# Mutating a minibinder against glutaredoxin

The target is glutaredoxin from Clostridiales Family XVII. Incertae Sedis.

Target sequence: MGEVVVATSPWCHTCPATIRQWKDLANQYGFTVREVDVGTLEGRELAVKLYIRSVPSTIINNQVVHVGVIDRQTALDLLKKHGIIAS

Starting binder: MSKREKLELLVEYDENIAVDYLRELRKTGKLSKKLAFRILKKFERRLRKALREMGFSKEEIKEGVRMFKEFIRENASPEEVEAAKPYLDQ

All structures and binding changes described here are computed predictions, not laboratory measurements.

1. K42→M changes a lysine in the binder's helix 2 that rests against target W11. The predicted interface is likely worse than that of the starting design. The variant cannot be placed reliably on the target, so its contacts offer no explanation.

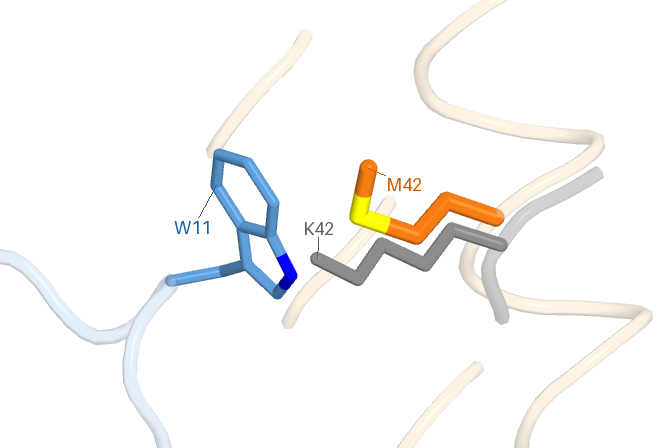
K42→M beside target W11, with the old side chain in gray, the new one in orange and the target residue in blue. Throughout, dashed lines are the polar contacts of just the one model drawn; the text counts only contacts that most of the models share.

2. D14→G replaces an aspartate in binder helix 1 that forms a salt bridge with target R44. Judged against the starting design, it diminishes predicted binding. No dependable pose emerges, but glycine cannot pair with arginine and tends to loosen helices, and either effect could matter.

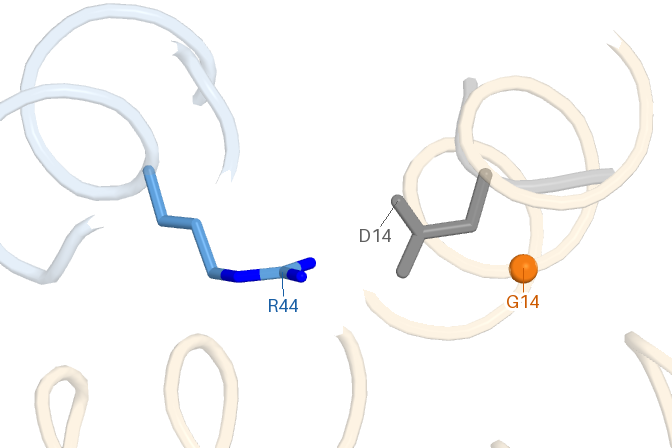
D14→G near target R44, with the variant overlaid on the earlier design's pose.

3. K6→Y puts an aromatic ring in helix 1, where the binder's lysine lies against target V48. In this variant, the modelled hold on the target is weaker. Its placement is uncertain; perhaps a rigid ring fits here less easily than a flexible chain.

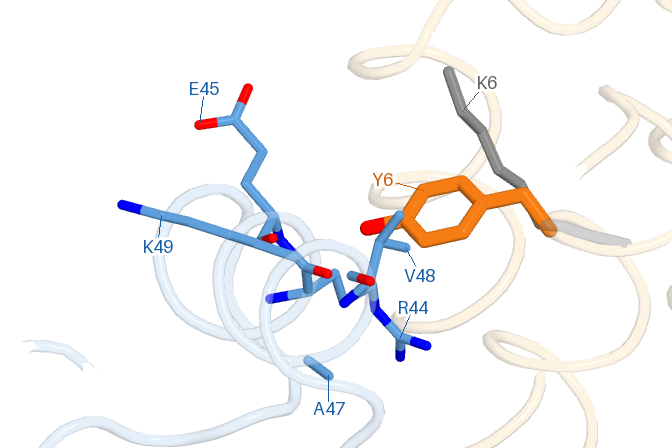
K6→Y overlaid on the earlier pose, with target R44, E45, A47, V48 and K49.

4. L10→E swaps out a helix 1 leucine that contacts target R44 and V48. This binder is expected to bind far less avidly than the starting design. No bound arrangement is clear, but a possible charge pairing with R44 seems a poor substitute for nonpolar packing.

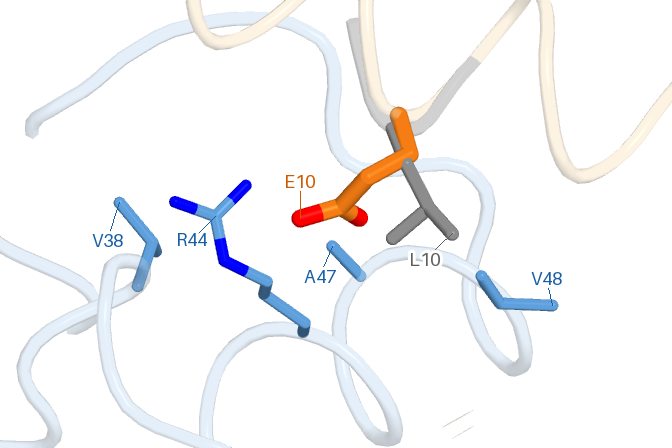
L10→E overlaid on the earlier pose, with target V38, R44, A47 and V48.

5. F43→Y adds a hydroxyl to a helix 2 phenylalanine that sits against target W11. Predicted binding gets worse. Without a trustworthy pose, one can only suggest that the hydroxyl lacks room or a hydrogen-bonding partner.

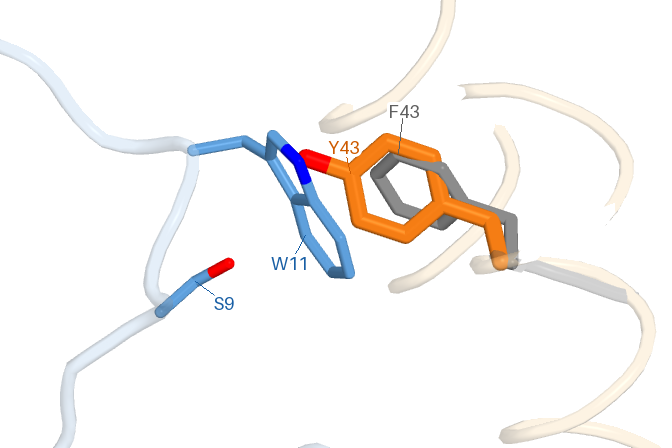
F43→Y overlaid on the earlier pose, with target S9 and W11.

6. L9→N alters a helix 1 leucine nestled against target V48, Y51 and R53. The computed verdict is that it destabilizes binding. The new contacts are uncertain, though a small polar amide is probably ill suited to covering valine and tyrosine.

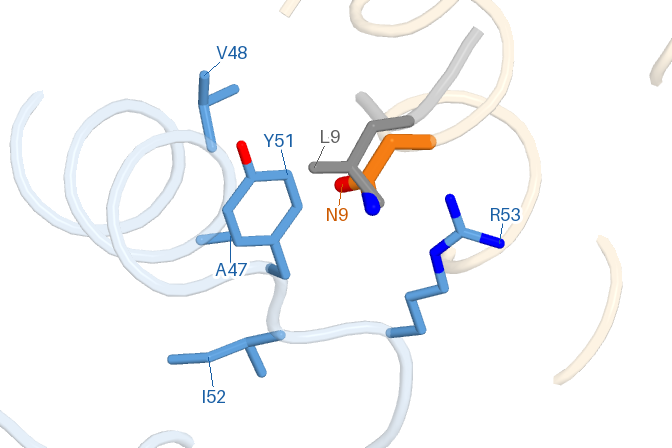
L9→N with target A47, V48, Y51, I52 and R53.

7. K42→H returns to the binder lysine that leans on target W11. The predicted interface is likely poorer than that of the starting design, which remains the best design so far. This variant has no reliable pose either. Since both methionine and histidine fall short, lysine's combination of reach and positive charge may be useful.

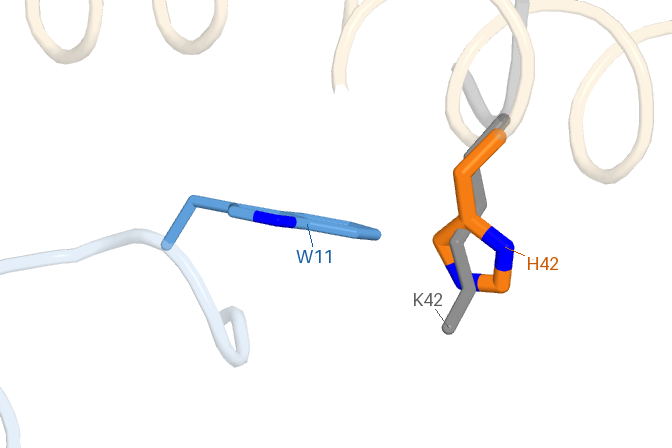
K42→H beside target W11.

8. I39→Q replaces a helix 2 isoleucine that only grazes target W11. Compared with the starting design, it improves predicted binding and is carried forward. Binder Q39 both lies against W11 and hydrogen-bonds to it, so the benefit probably comes from a longer side chain with a polar tip. Elsewhere, binder R46 gains contact with target P10, while binder Y13 trades contact with target V38 for a hydrogen bond to the backbone of target A47.

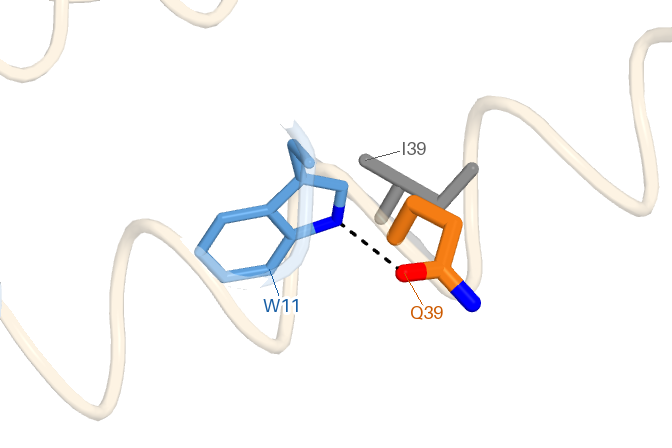
I39→Q beside target W11.

9. F43→M exchanges the binder's ring against target W11 for a flexible, nonpolar chain. The modelled grip is stronger than that of the best design so far, and the mutation is kept. Binder M43 still touches W11, and binder I17 gains contact with it, although binder Y13 loses its hydrogen bond to target A47. Methionine may mold around the tryptophan more readily than phenylalanine or tyrosine can.

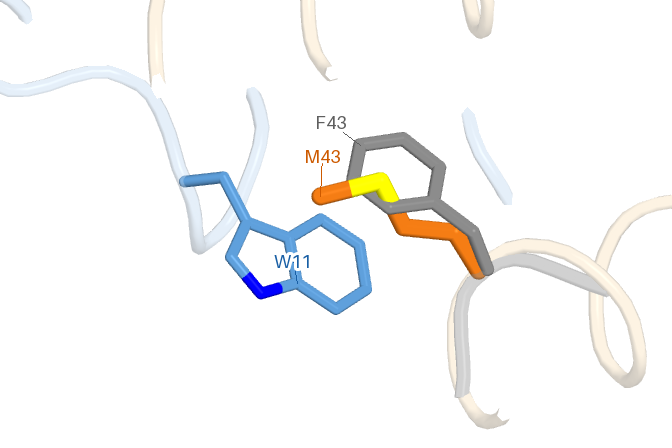
F43→M beside target W11.

10. Y13→L changes a helix 1 tyrosine that now contacts target V38, A47, I52 and R53 and hydrogen-bonds to the backbone of the last two. The binder is predicted to bind far more avidly, making I39→Q + F43→M + Y13→L the best design so far. Binder L13 fits against target V38, R53 and S54, and binder L9 reaches target A47. Binder I17 and M54 lose contact with target W11 and L41, respectively. A compact nonpolar residue may let the helix seat better, though the contacts alone do not explain so large a gain.

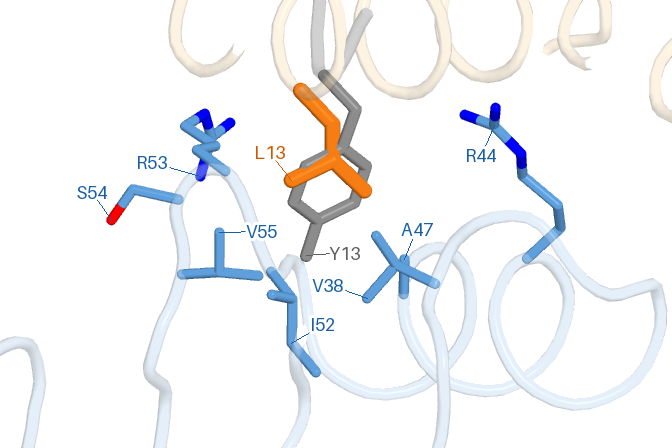
Y13→L among target V38, R44, A47, I52, R53, S54 and V55.

11. E12→P replaces a helix 1 glutamate that lies along target R53 and forms a salt bridge with it. Predicted binding falls below that of the best design so far. Proline hardly reaches R53, binder K6 and L9 lose contact with target V48 and A47, respectively, and the backbone of binder L10 loses its hydrogen bond to target R44. Losses spread along the helix suggest that proline distorts it.

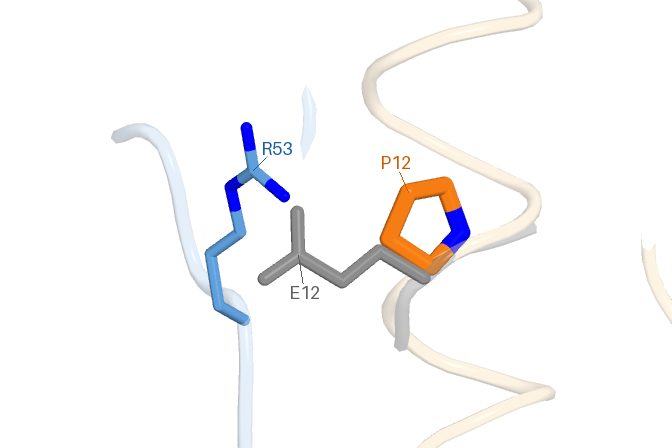
E12→P beside target R53.

12. L10→D changes the binder leucine whose side chain touches target R44 and V48 and whose backbone hydrogen-bonds to R44. The mutation is computed to destabilize binding relative to the best design so far. Aspartate keeps the hydrogen bond and adds a salt bridge to R44, but gives up the packing. Binder L9 shifts from target A47 to V48, and binder M54 leaves target E45. The new charge pair apparently cannot repay the lost nonpolar contact.

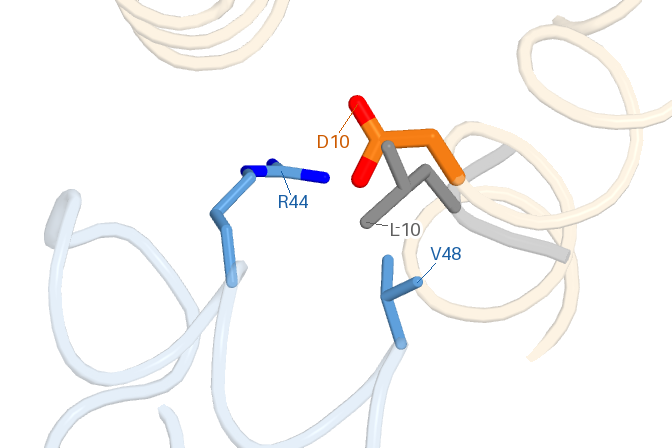
L10→D with target R44 and V48.

13. L10→N puts a neutral amide in place of that same leucine against target R44 and V48. The modelled interface is likely worse than that of the best design so far. Asparagine only brushes both residues, and binder L9 and M54 again lose target A47 and E45. With glutamate, aspartate and asparagine all faring poorly, the common cause is probably the loss of leucine's nonpolar surface.

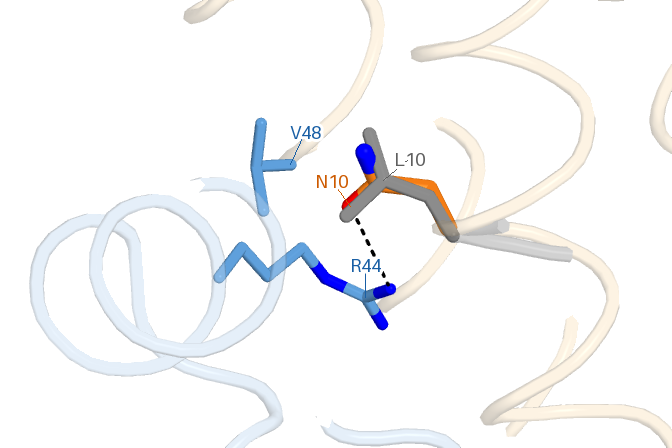
L10→N with target R44 and V48.

14. L9→K introduces a positive charge where the binder's leucine now meets target A47 and Y51. Judged against the best design so far, it greatly diminishes predicted binding. No convincing pose is found. Burying a charge in this nonpolar patch, close to target R53, would plausibly be costly.

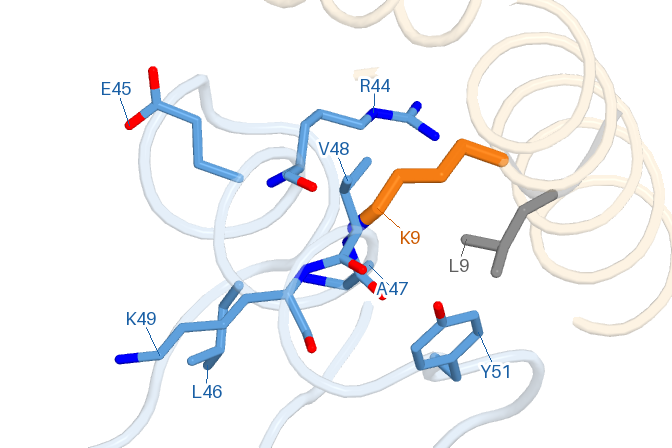
L9→K overlaid on the earlier pose, with target R44 through K49 and Y51.

15. E12→Q removes the charge from the binder glutamate paired with target R53. The predicted hold is about the same as that of the best design so far, which stays in place. Glutamine hydrogen-bonds to R53, suggesting that the salt bridge is dispensable.

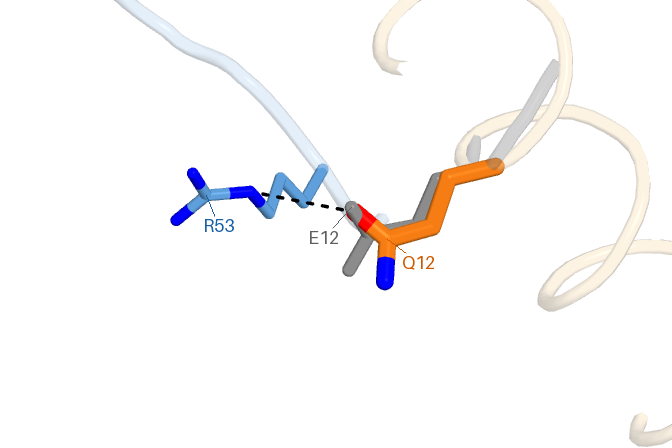
E12→Q beside target R53.

16. L9→Y enlarges the binder side chain that rests on target A47 and Y51. The variant is expected to bind less avidly than the best design so far. Tyrosine contacts target V48, Y51 and R53 and hydrogen-bonds to the backbone of target Y51 and I52. However, binder L10 loses its backbone hydrogen bond to target R44, and binder E12 no longer packs against R53. The ring may make its own contacts at the cost of displacing its neighbors.

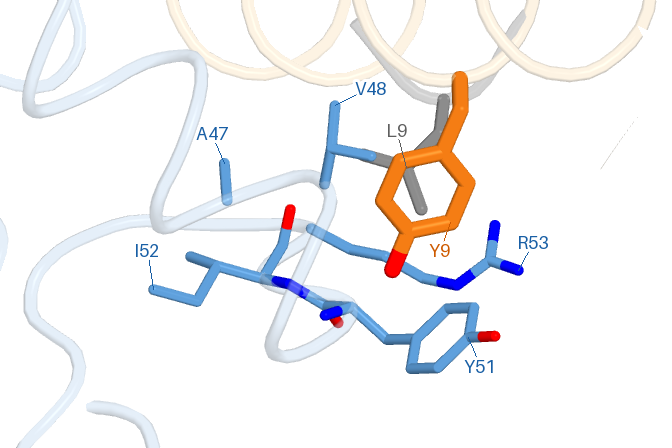
L9→Y with target A47, V48, Y51, I52 and R53.

17. E12→T shortens the binder residue that bridges to target R53. Predicted binding stays about level with the best design so far, and the mutation is not kept. Threonine scarcely contacts R53, while binder L9 moves from target A47 to V48 and R53. This supports the idea that proline's penalty in round 11 comes from its effect on the backbone.

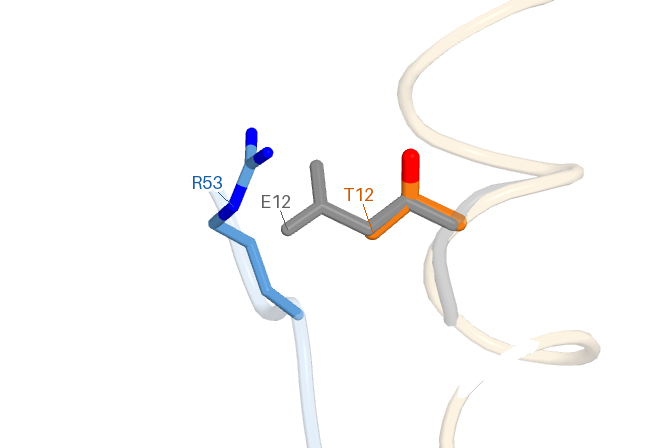
E12→T beside target R53.

18. R46→Y replaces a helix 2 arginine that contacts target P10, W11 and G39 and forms a salt bridge with target D37. The computed verdict is roughly neutral for binding, so the best design so far keeps its arginine. Tyrosine retains only the contact with W11. That may be the contact that matters most here, or the ring may make up for those lost.

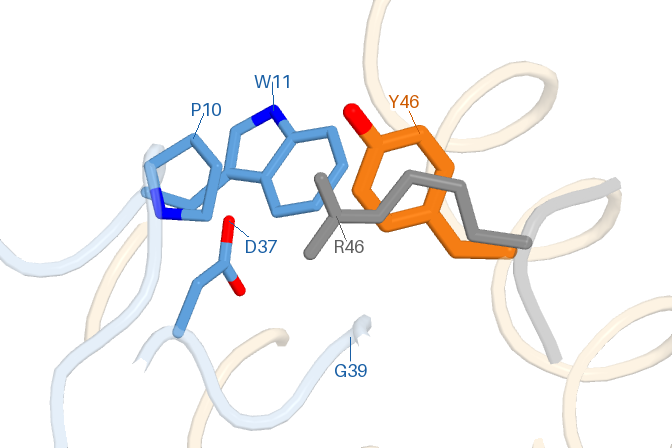
R46→Y with target P10, W11, D37 and G39.

The best design overall carries I39→Q + F43→M + Y13→L. It is predicted to bind far better than the starting design, and its interface is modelled with confidence.

Final binder: MSKREKLELLVELDENIAVDYLRELRKTGKLSKKLAFRQLKKMERRLRKALREMGFSKEEIKEGVRMFKEFIRENASPEEVEAAKPYLDQ

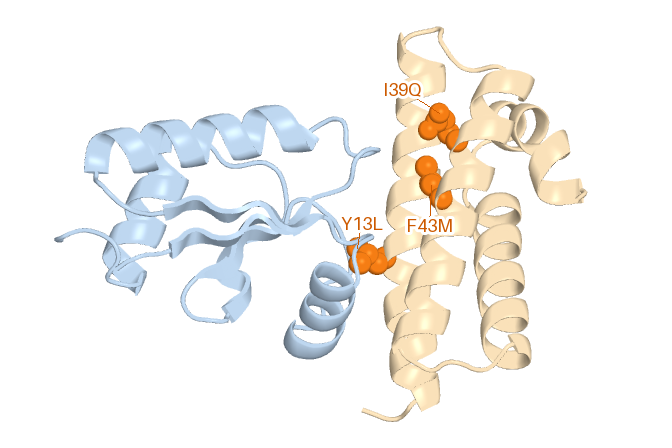
The final complex, with the target in pale blue, the binder in pale orange and the side chains that differ from the start as orange spheres.

Along binder helix 1, the predictions favor medium-sized nonpolar side chains: L9 against target A47 and Y51, L10 against target R44 and V48, and L13 against target V38, R53 and S54. Leucine is preferred to tyrosine at positions 9 and 13, even though tyrosine offers hydrogen bonds. Binder K6 beside target V48 and binder D14 paired with target R44 also seem worth keeping, though each is compared with only one alternative.

On binder helix 2, the predictions favor surrounding target W11 with flexible side chains: a hydrogen-bonding glutamine at 39, lysine at 42 and methionine at 43. There is more freedom at binder position 46, which accepts tyrosine, and at position 12 in helix 1, which accepts glutamine or threonine, each at the loss of a salt bridge.

The predictions disfavor polar or charged replacements for binder L9 and L10, tyrosine at 6 or 43, and the helix breakers proline at 12 and glycine at 14. Against this target, well-fitted packing appears to count for more than a salt bridge or hydrogen bond gained at its expense.